The starting design, a 118-residue nanobody, had no reliably modelled position on its target, the nucleic acid/nucleotide deaminase of a polymorphic system toxin from Kutzneria. All structures and effects described here were computed, and none was measured.

Target sequence: MSTSEPSRPPWARDAVWAAEVGKEIDPATTDPRTHVTTGIVFDDDGFRFDELVISGEHSEWFVKADAYLREHLTSPAVRKPRLTAVPVASHVEVQLAMLMREFNIKHLTVVINHDSICSGFLSCPRAVAAILPRGSALTVWTRGAGLPSVLEGRRR

Starting design: EVQLVESGGGLVQPGGSLRLSCTASGMDFKIVSMGWYRQAPGNQRELAATITNVGITNYADSVKGRFTISRDKNTVYLQMNSLKPEDTAVYYCHLHVRRLVTPDIDYWGQGTQVTVSS

Structure prediction before any mutation:
């Protein structure tokens, strides 16, 4: 059996590599609730992109993801008109998924400076699955993880 | 300002060895891939070898097994063994910055001459 998937490079599954990359974006504070989540992005050839992806509501990718999630999720709580943004749309994972969809990118690897993938009712895995088409995936290394999380697309 | 300083070229007999080096300044070495391209008289510039910021290498078929690329932070090296007259060219250091939504950026050195002749 191959090393999992032919379209994902072996280095993207190396926790030592991910930890070294993550040192560049270690939180500046001791309280993780006050730092901004930042992601360093790599393509499948091992090229690191110059641009960092940063959580928040100032990005066009946040705006696009928020609009999409409000319109296309079947949950009554999300589909109803709201005065506030869908919280998960501001996260690095979801912003990056929206970017990947727009440019038809099949796979990227991101290393983020947060301990976990967001969870809850509308989680990052659910939002990414709704945004990315089948066959696309985002590999996420959280801070300190021994294994990556693979967020697969399920959009028809 | 991005600056590339190349060295190590010269004249060598067939079967000989040379080691090229290129030091980049004015750029964060962690966001650049580095490499060597070469151009013989009358030909287009062609890839010889590249190494990404995570250490992944790529070689032209014509140099596989004879050339080895390596890097130490902002300096890239090309060890050229078993040199042939066909390797005679100007060798250019190359930096590549991968961009997510805007065009990639390429920087080129001024080139160093490698001449292989008996």
């Amino acid at each position: 059996m191959s090393t999992s998937e032919p379209s994902r490079p072996p280095w993207a599954r190396d926790a030592v590599w991910a930890a070294e990359v993550g040192k560049e974006i270690d939180p500046a504070t001791t309280d993780p609730r006050t730092h901004v989540t930042t992601g360093i992005v790599f393509d499948d050839d091992g090229f690191r992109f110059d641009e960092l992806v940063i959580s928040g509501e100032h990005s066009e990718w946040f705006v696009k993801a928020d609009a999409y999630l409000r319109e296309h999720l079947t949950s009554p709580a999300v589909r109803k008109p709201r005065l506030t943004a869908v919280p998960v749309a501001s996260h690095v994972e979801v912003q990056l998924a929206m970017l990947m969809r727009e440019f038809n990118i099949k796979h990227l690897t991101v290393v983020i400076n947060h301990d976990s993938i967001c969870s809850g009712f509308l989680s990052c895995p659910r939002a990414v699955a709704a945004i990315l088409p089948r066959g696309s995936a985002l590999t996420v290394w959280t801070r300190g993880a021994g294994l990556p999380s693979v967020l697969e697309g399920r959009r028809r | 300002e991005v600056q590339l300083v190349e060295s190590g070229g010269g004249l060598v007999q067939p079967g000989g060895s040379l080691r090229l080096s290129c030091t980049a300044s004015g750029m964060d070495f962690k966001i650049v891939s580095m490499g060597w391209y070469r151009q013989a008289p009358g030909n287009q510039r062609e890839l010889a070898a590249t190494i990404t910021n995570v250490g992944i290498t790529n070689y032209a078929d014509s140099v596989k097994g004879r050339f080895t690329i390596s890097r130490d932070k902002n300096t890239v090296y090309l060890q050229m063994n078993s040199l042939k007259p066909e390797d005679t060219a100007v060798y250019y250091c190359h930096l590549h910055v991968r961009r997510l939504v805007t065009p990639d950026i390429d920087y080129w050195g001024q080139g160093t001459q490698v001449t292989v002749s008996s």

Residues are numbered sequentially along each chain, not by an antibody scheme. Every edit was made in the nanobody, on the best design so far, called the reference.

The first design carried K30R+T102H, in CDR1 and CDR3, where neither original residue had a defined contact. This variant was predicted to bind the target about as well as the reference. Its placement remained uncertain, and the edits were not kept.

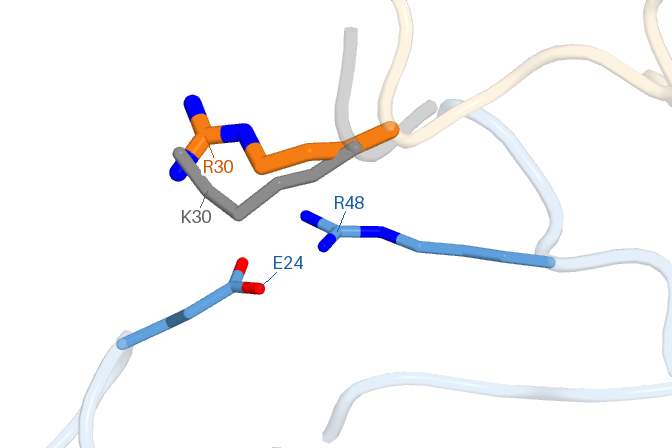
K30R is shown near target E24 and R48, with the old side chain in gray, the new one in orange and target residues in blue. In every panel, a dashed line is a polar contact in that particular model; only those that persist from model to model count as bonds in the text.

N53E+R98D put acids into CDR2 and CDR3, again at positions with no known partners. Carrying these edits, the nanobody was expected to be a weaker binder than the reference. The pair made it more negative, but no dependable contacts were available to explain the loss.

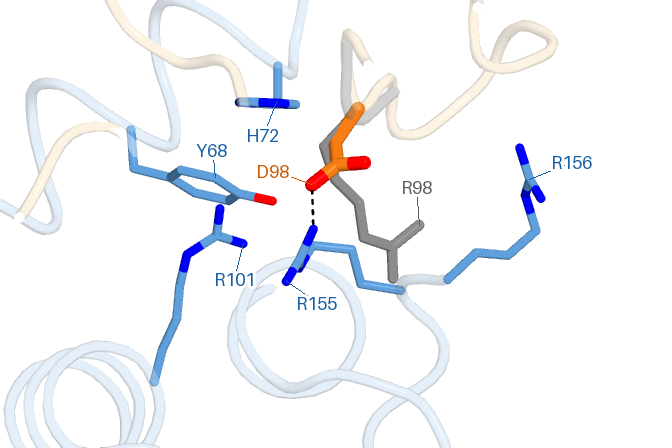
R98D is shown with target Y68, H72, R101, R155 and R156, the old binder laid onto the new pose.

V54F replaced a CDR2 valine of undefined contacts with an aromatic ring. The edit was predicted to leave binding essentially unchanged. The larger side chain did not settle the nanobody on a site, and the starting design remained the reference.

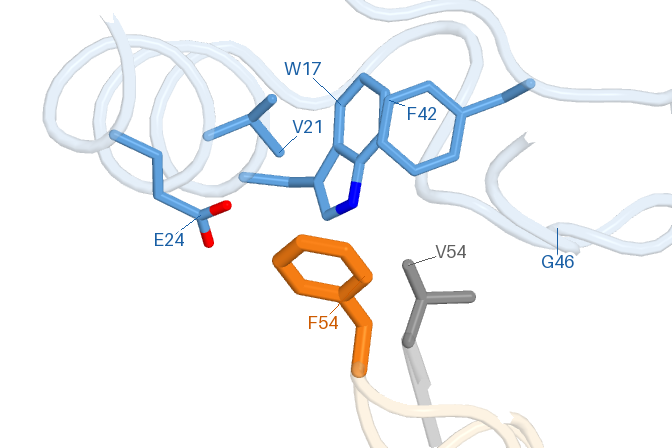
V54F is shown with target W17, V21, E24, F42 and G46.

K30E+I31S reversed a charge and removed a hydrophobic side chain in CDR1, neither with an established partner. When introduced, the pair had no clear effect on modelled binding. The pose stayed unresolved, and the edits were dropped.

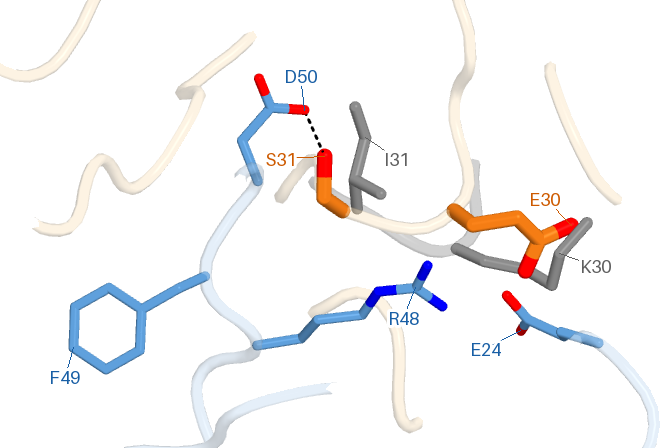
K30E+I31S is shown with target E24, R48, F49 and D50.

N53V+R98L made two polar residues hydrophobic, both still without assigned contacts. With these edits in place, the target was predicted to be engaged less well than by the reference. No trustworthy pose emerged. Acidic and hydrophobic replacements had now both fared poorly, suggesting that N53, R98 or both were useful.

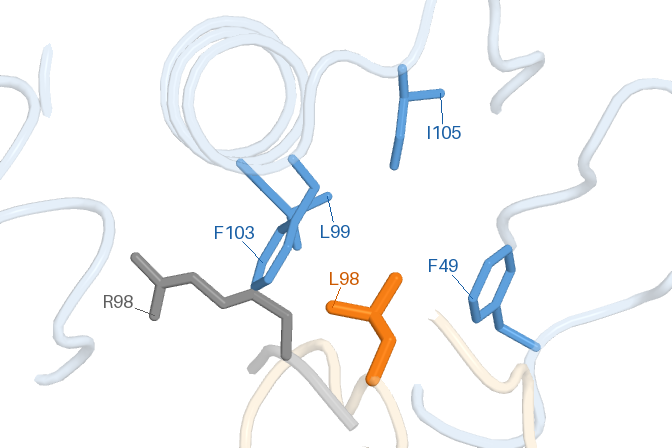
R98L is shown with target F49, L99, F103 and I105, the old binder laid onto the new pose.

T52L+V54F enlarged two CDR2 residues that had no defined contacts. The predicted effect was stronger binding, and this design became the reference. The nanobody now had a credible pose, with L52 against target loop residues G46 and F47, and F54 against target V21 and E24 in a helix and F42 in a strand. The two side chains plausibly covered a largely nonpolar patch together. Since V54F alone had been neutral, T52L appeared necessary, whether by itself or in cooperation with the ring.

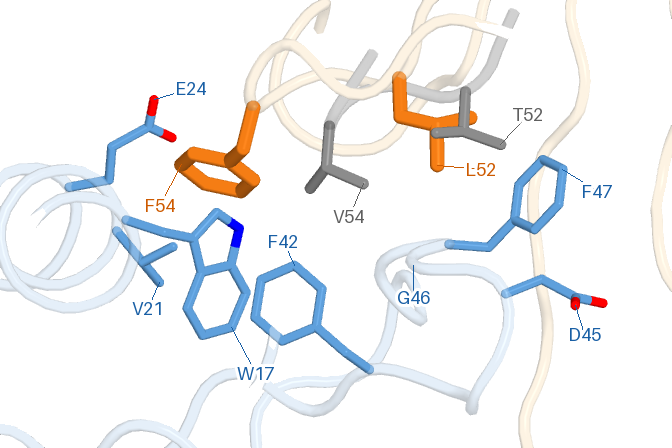
T52L+V54F is shown with target W17, V21, E24, F42, G46 and F47.

R98E reversed the charge of a CDR3 arginine that formed a salt bridge with target D43, lay against F47 and F49, and shared a backbone hydrogen bond with D50. The variant was predicted to bind far worse, and its pose was no longer reliable. Arginine can rest its long side chain on aromatic rings while pairing with an acid. Glutamate is shorter and would be expected to repel D43.

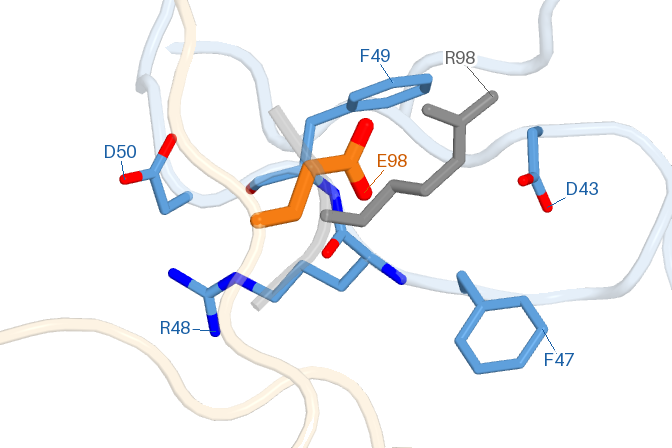
R98E is shown with target D43, F47, R48, F49 and D50, the variant laid onto the earlier design's pose.

L52K+R99Y altered the leucine on target G46 and F47 and a CDR3 arginine that formed salt bridges with target D50 and E51. Carrying both edits, the nanobody was expected to be a much weaker binder than the reference. It could not be placed with confidence. A charge on a nonpolar surface and the loss of two ion pairs were both plausible causes, which this design could not separate.

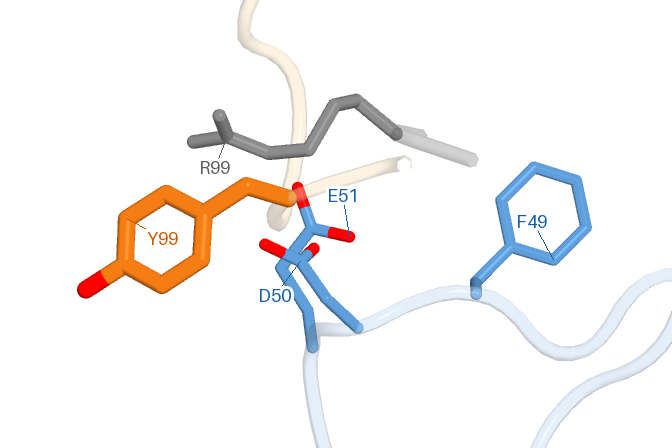
R99Y is shown with target F49, D50 and E51, the variant laid onto the earlier design's pose.

L52S+F54W changed the CDR2 residues covering target G46 and F47, and V21, E24 and F42, respectively. The pair was predicted to weaken binding, and left the pose uncertain. Serine may have been too small and polar to cover F47, or tryptophan too bulky for the neighbouring site.

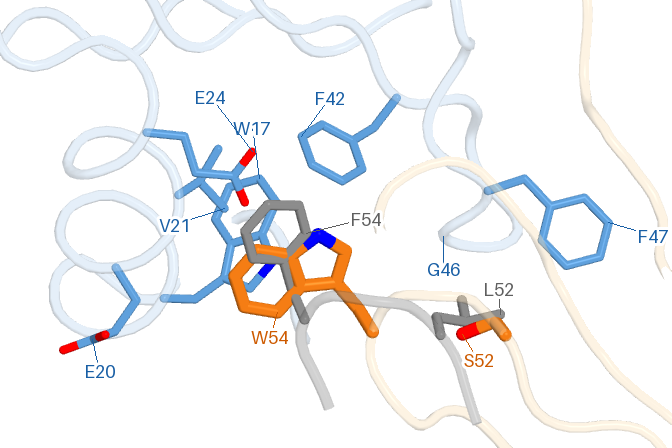
L52S+F54W is shown with target W17, V21, E24, F42, G46 and F47.

R98K+L100P replaced the arginine paired with target D43 and a CDR3 leucine that touched target F49, E51 and L99 and made a backbone hydrogen bond to E51. When introduced, these edits severely impaired modelled binding. No dependable pose remained. Lysine kept the charge but lacked arginine's flat guanidinium group, while proline cannot donate a backbone hydrogen bond and restricts loop shape. Either could have been responsible.

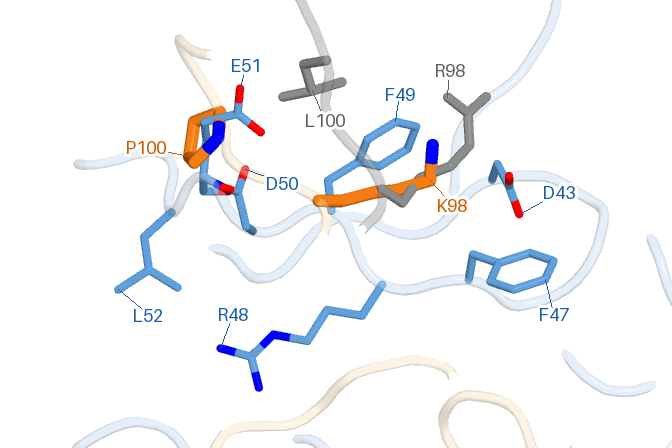
R98K+L100P is shown with target D43, F47, F49, D50 and E51, the variant laid onto the earlier design's pose.

L52I+L100F substituted other hydrophobic residues for two leucines, one on target G46 and F47 and the other on target F49, E51 and L99. With them in place, the target was predicted to be engaged less well than by the reference. The placement became doubtful even though both positions stayed nonpolar, suggesting that shape mattered at one or both.

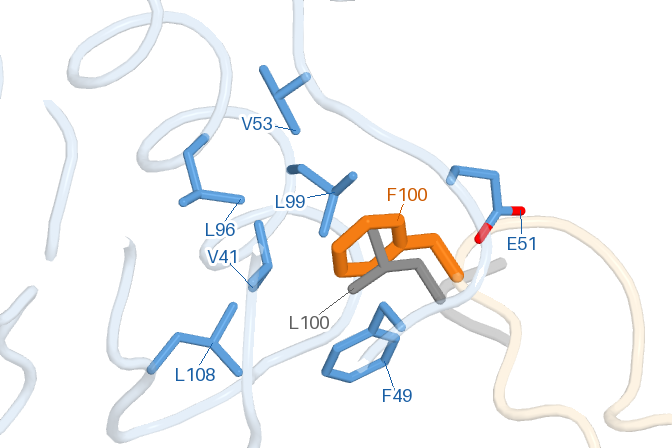
L100F is shown with target V41, F49, E51, V53, L99 and L108.

I31D+S33F changed two CDR1 residues that rested on target D50 and F47, respectively. The predicted effect was much weaker binding. The contacts could no longer be defined, but aspartate might have repelled D50, and phenylalanine might have crowded F47, which binder L52, H96 and R98 already touched.

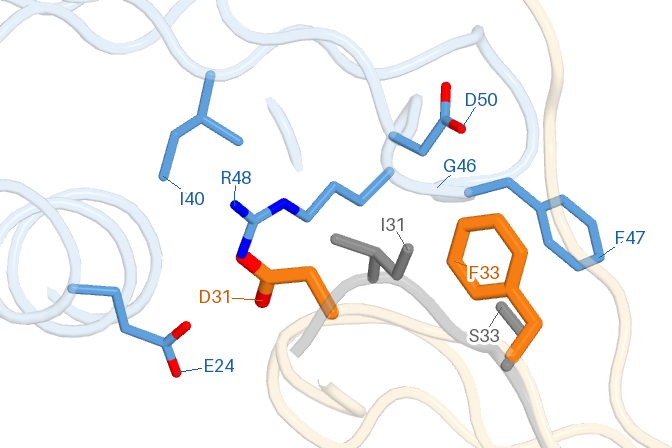
I31D+S33F is shown with target E24, F47, R48 and D50, the variant laid onto the earlier design's pose.

R99Y was next tested alone, replacing the arginine paired with target D50 and E51. This variant was predicted to bind far worse than the reference, and had no convincing pose. Neutral tyrosine presumably could not substitute for a positive charge between two acids. The edit was enough to account for the loss with L52K+R99Y, leaving the effect of L52K unknown.

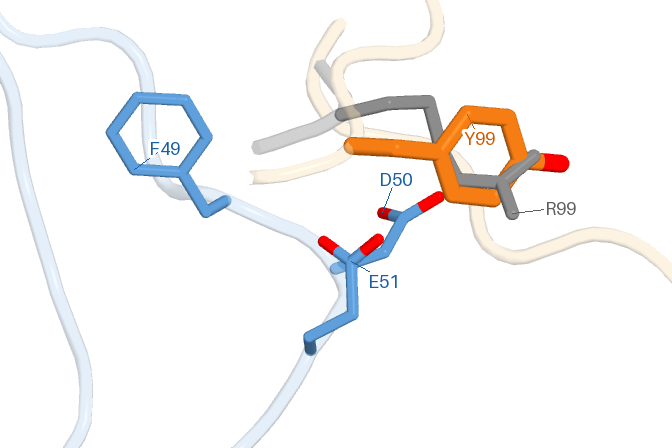
R99Y is shown with target F49, D50 and E51.

V32Y+H96F changed a CDR1 valine with no consistent target contact and a CDR3 histidine that lay against target F47. Carrying these edits, the nanobody was expected to be a stronger binder, and it became the reference. Y32 touched and hydrogen-bonded to target D50, while F96 kept the contact with F47. Nearby, binder I31 shifted from target D50 to R48, and binder K30 lost a backbone hydrogen bond to R48. The gain could have come from the new hydrogen bond, from a less polar ring against F47, or from both.

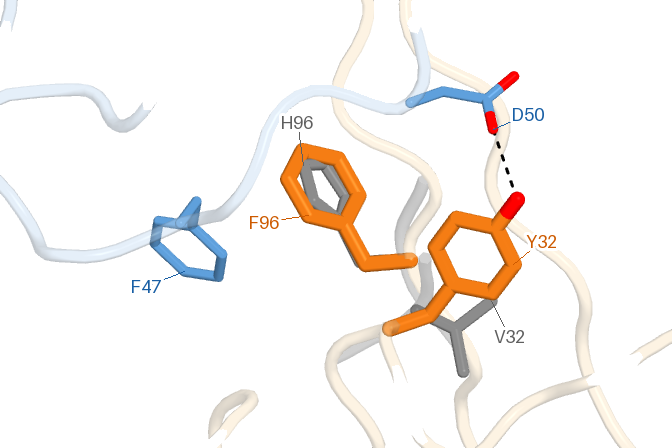
V32Y+H96F is shown with target F47 and D50.

I31V+R99N shortened the isoleucine now touching target R48 and replaced the arginine that, in this reference, formed a salt bridge with target D50. The pair was predicted to weaken binding greatly, and the pose became unreliable. As with R99Y, the loss of positive charge was the likely cause, although a contribution from I31V could not be excluded.

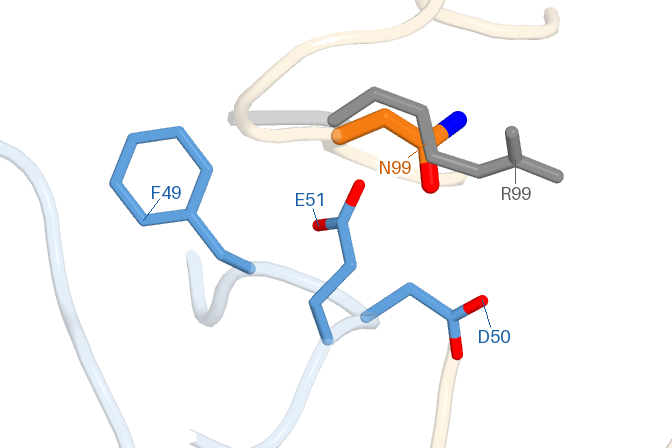
R99N is shown with target F49, D50 and E51.

V97I added one carbon to a CDR3 valine that touched target D50. When introduced, it improved modelled binding, and the design became the reference. I97 reached target F49 as well as D50, probably filling space beside the ring. Binder I31 regained contact with target D50, I56 met target W17, and R98 added a backbone hydrogen bond with target R48. Y32 lost its contacts with D50, so that hydrogen bond was apparently dispensable here.

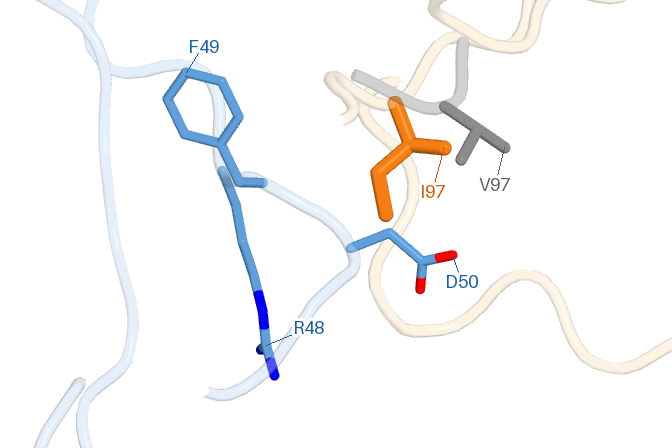
V97I is shown with target R48, F49 and D50.

S33G removed the small CDR1 side chain resting on target F47. With glycine in place, the target was predicted to be engaged less well than by the reference. G33 made no persistent contact, and a new salt bridge between binder K30 and target E24 did not compensate. Lost packing or a more flexible backbone may have been the cause, and the edit was not kept.

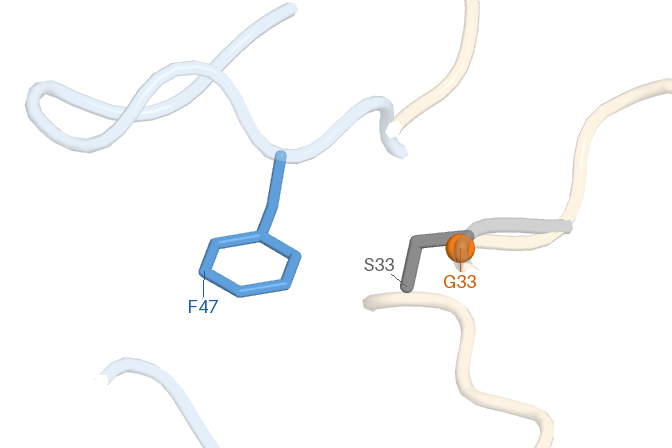
S33G is shown with target F47.

The best design overall carried V32Y+T52L+V54F+H96F+V97I. It was predicted to bind far better than the starting design, through an interface modelled with moderate confidence.

Final design: EVQLVESGGGLVQPGGSLRLSCTASGMDFKIYSMGWYRQAPGNQRELAATILNFGITNYADSVKGRFTISRDKNTVYLQMNSLKPEDTAVYYCHLFIRRLVTPDIDYWGQGTQVTVSS

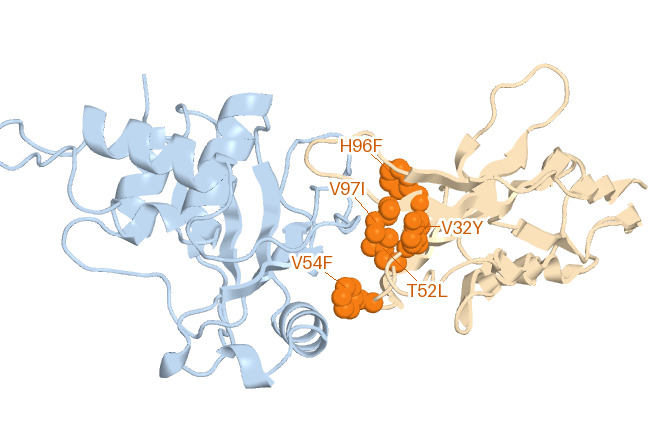
The final complex is shown with the target in pale blue, the binder in pale orange and the side chains that differ from the start as orange spheres.

Taken together, the predictions favored a binder that covered the exposed rings of the target's D43–E51 loop and paired with its acids. Target F47 was surrounded by binder S33, L52, F96 and R98, and target F49 by binder I97, R98 and L100. Arginine was preferred at 98, facing target D43, and at 99, facing target D50 and E51, while the CDR3 backbone hydrogen-bonded along the same loop. Hydrophobic residues extended the interface on either side, with F54 on target E20, V21, E24 and F42, I56 on target W11 and W17, and V101 on target W61, L99 and F103. Positions 56 and 101 were never varied.

The favored side chains were leucine at 52 together with phenylalanine at 54, isoleucine at 97, serine at 33 and leucine at 100. Tyrosine at 32 and phenylalanine at 96 were supported only as a pair. Single edits argued against an acid at 98, tyrosine at 99 and glycine at 33. With less certainty, combined edits also disfavored an acid at 31, a bulky ring at 33, proline at 100 and reshaping the side chains at 52, 54 and 100.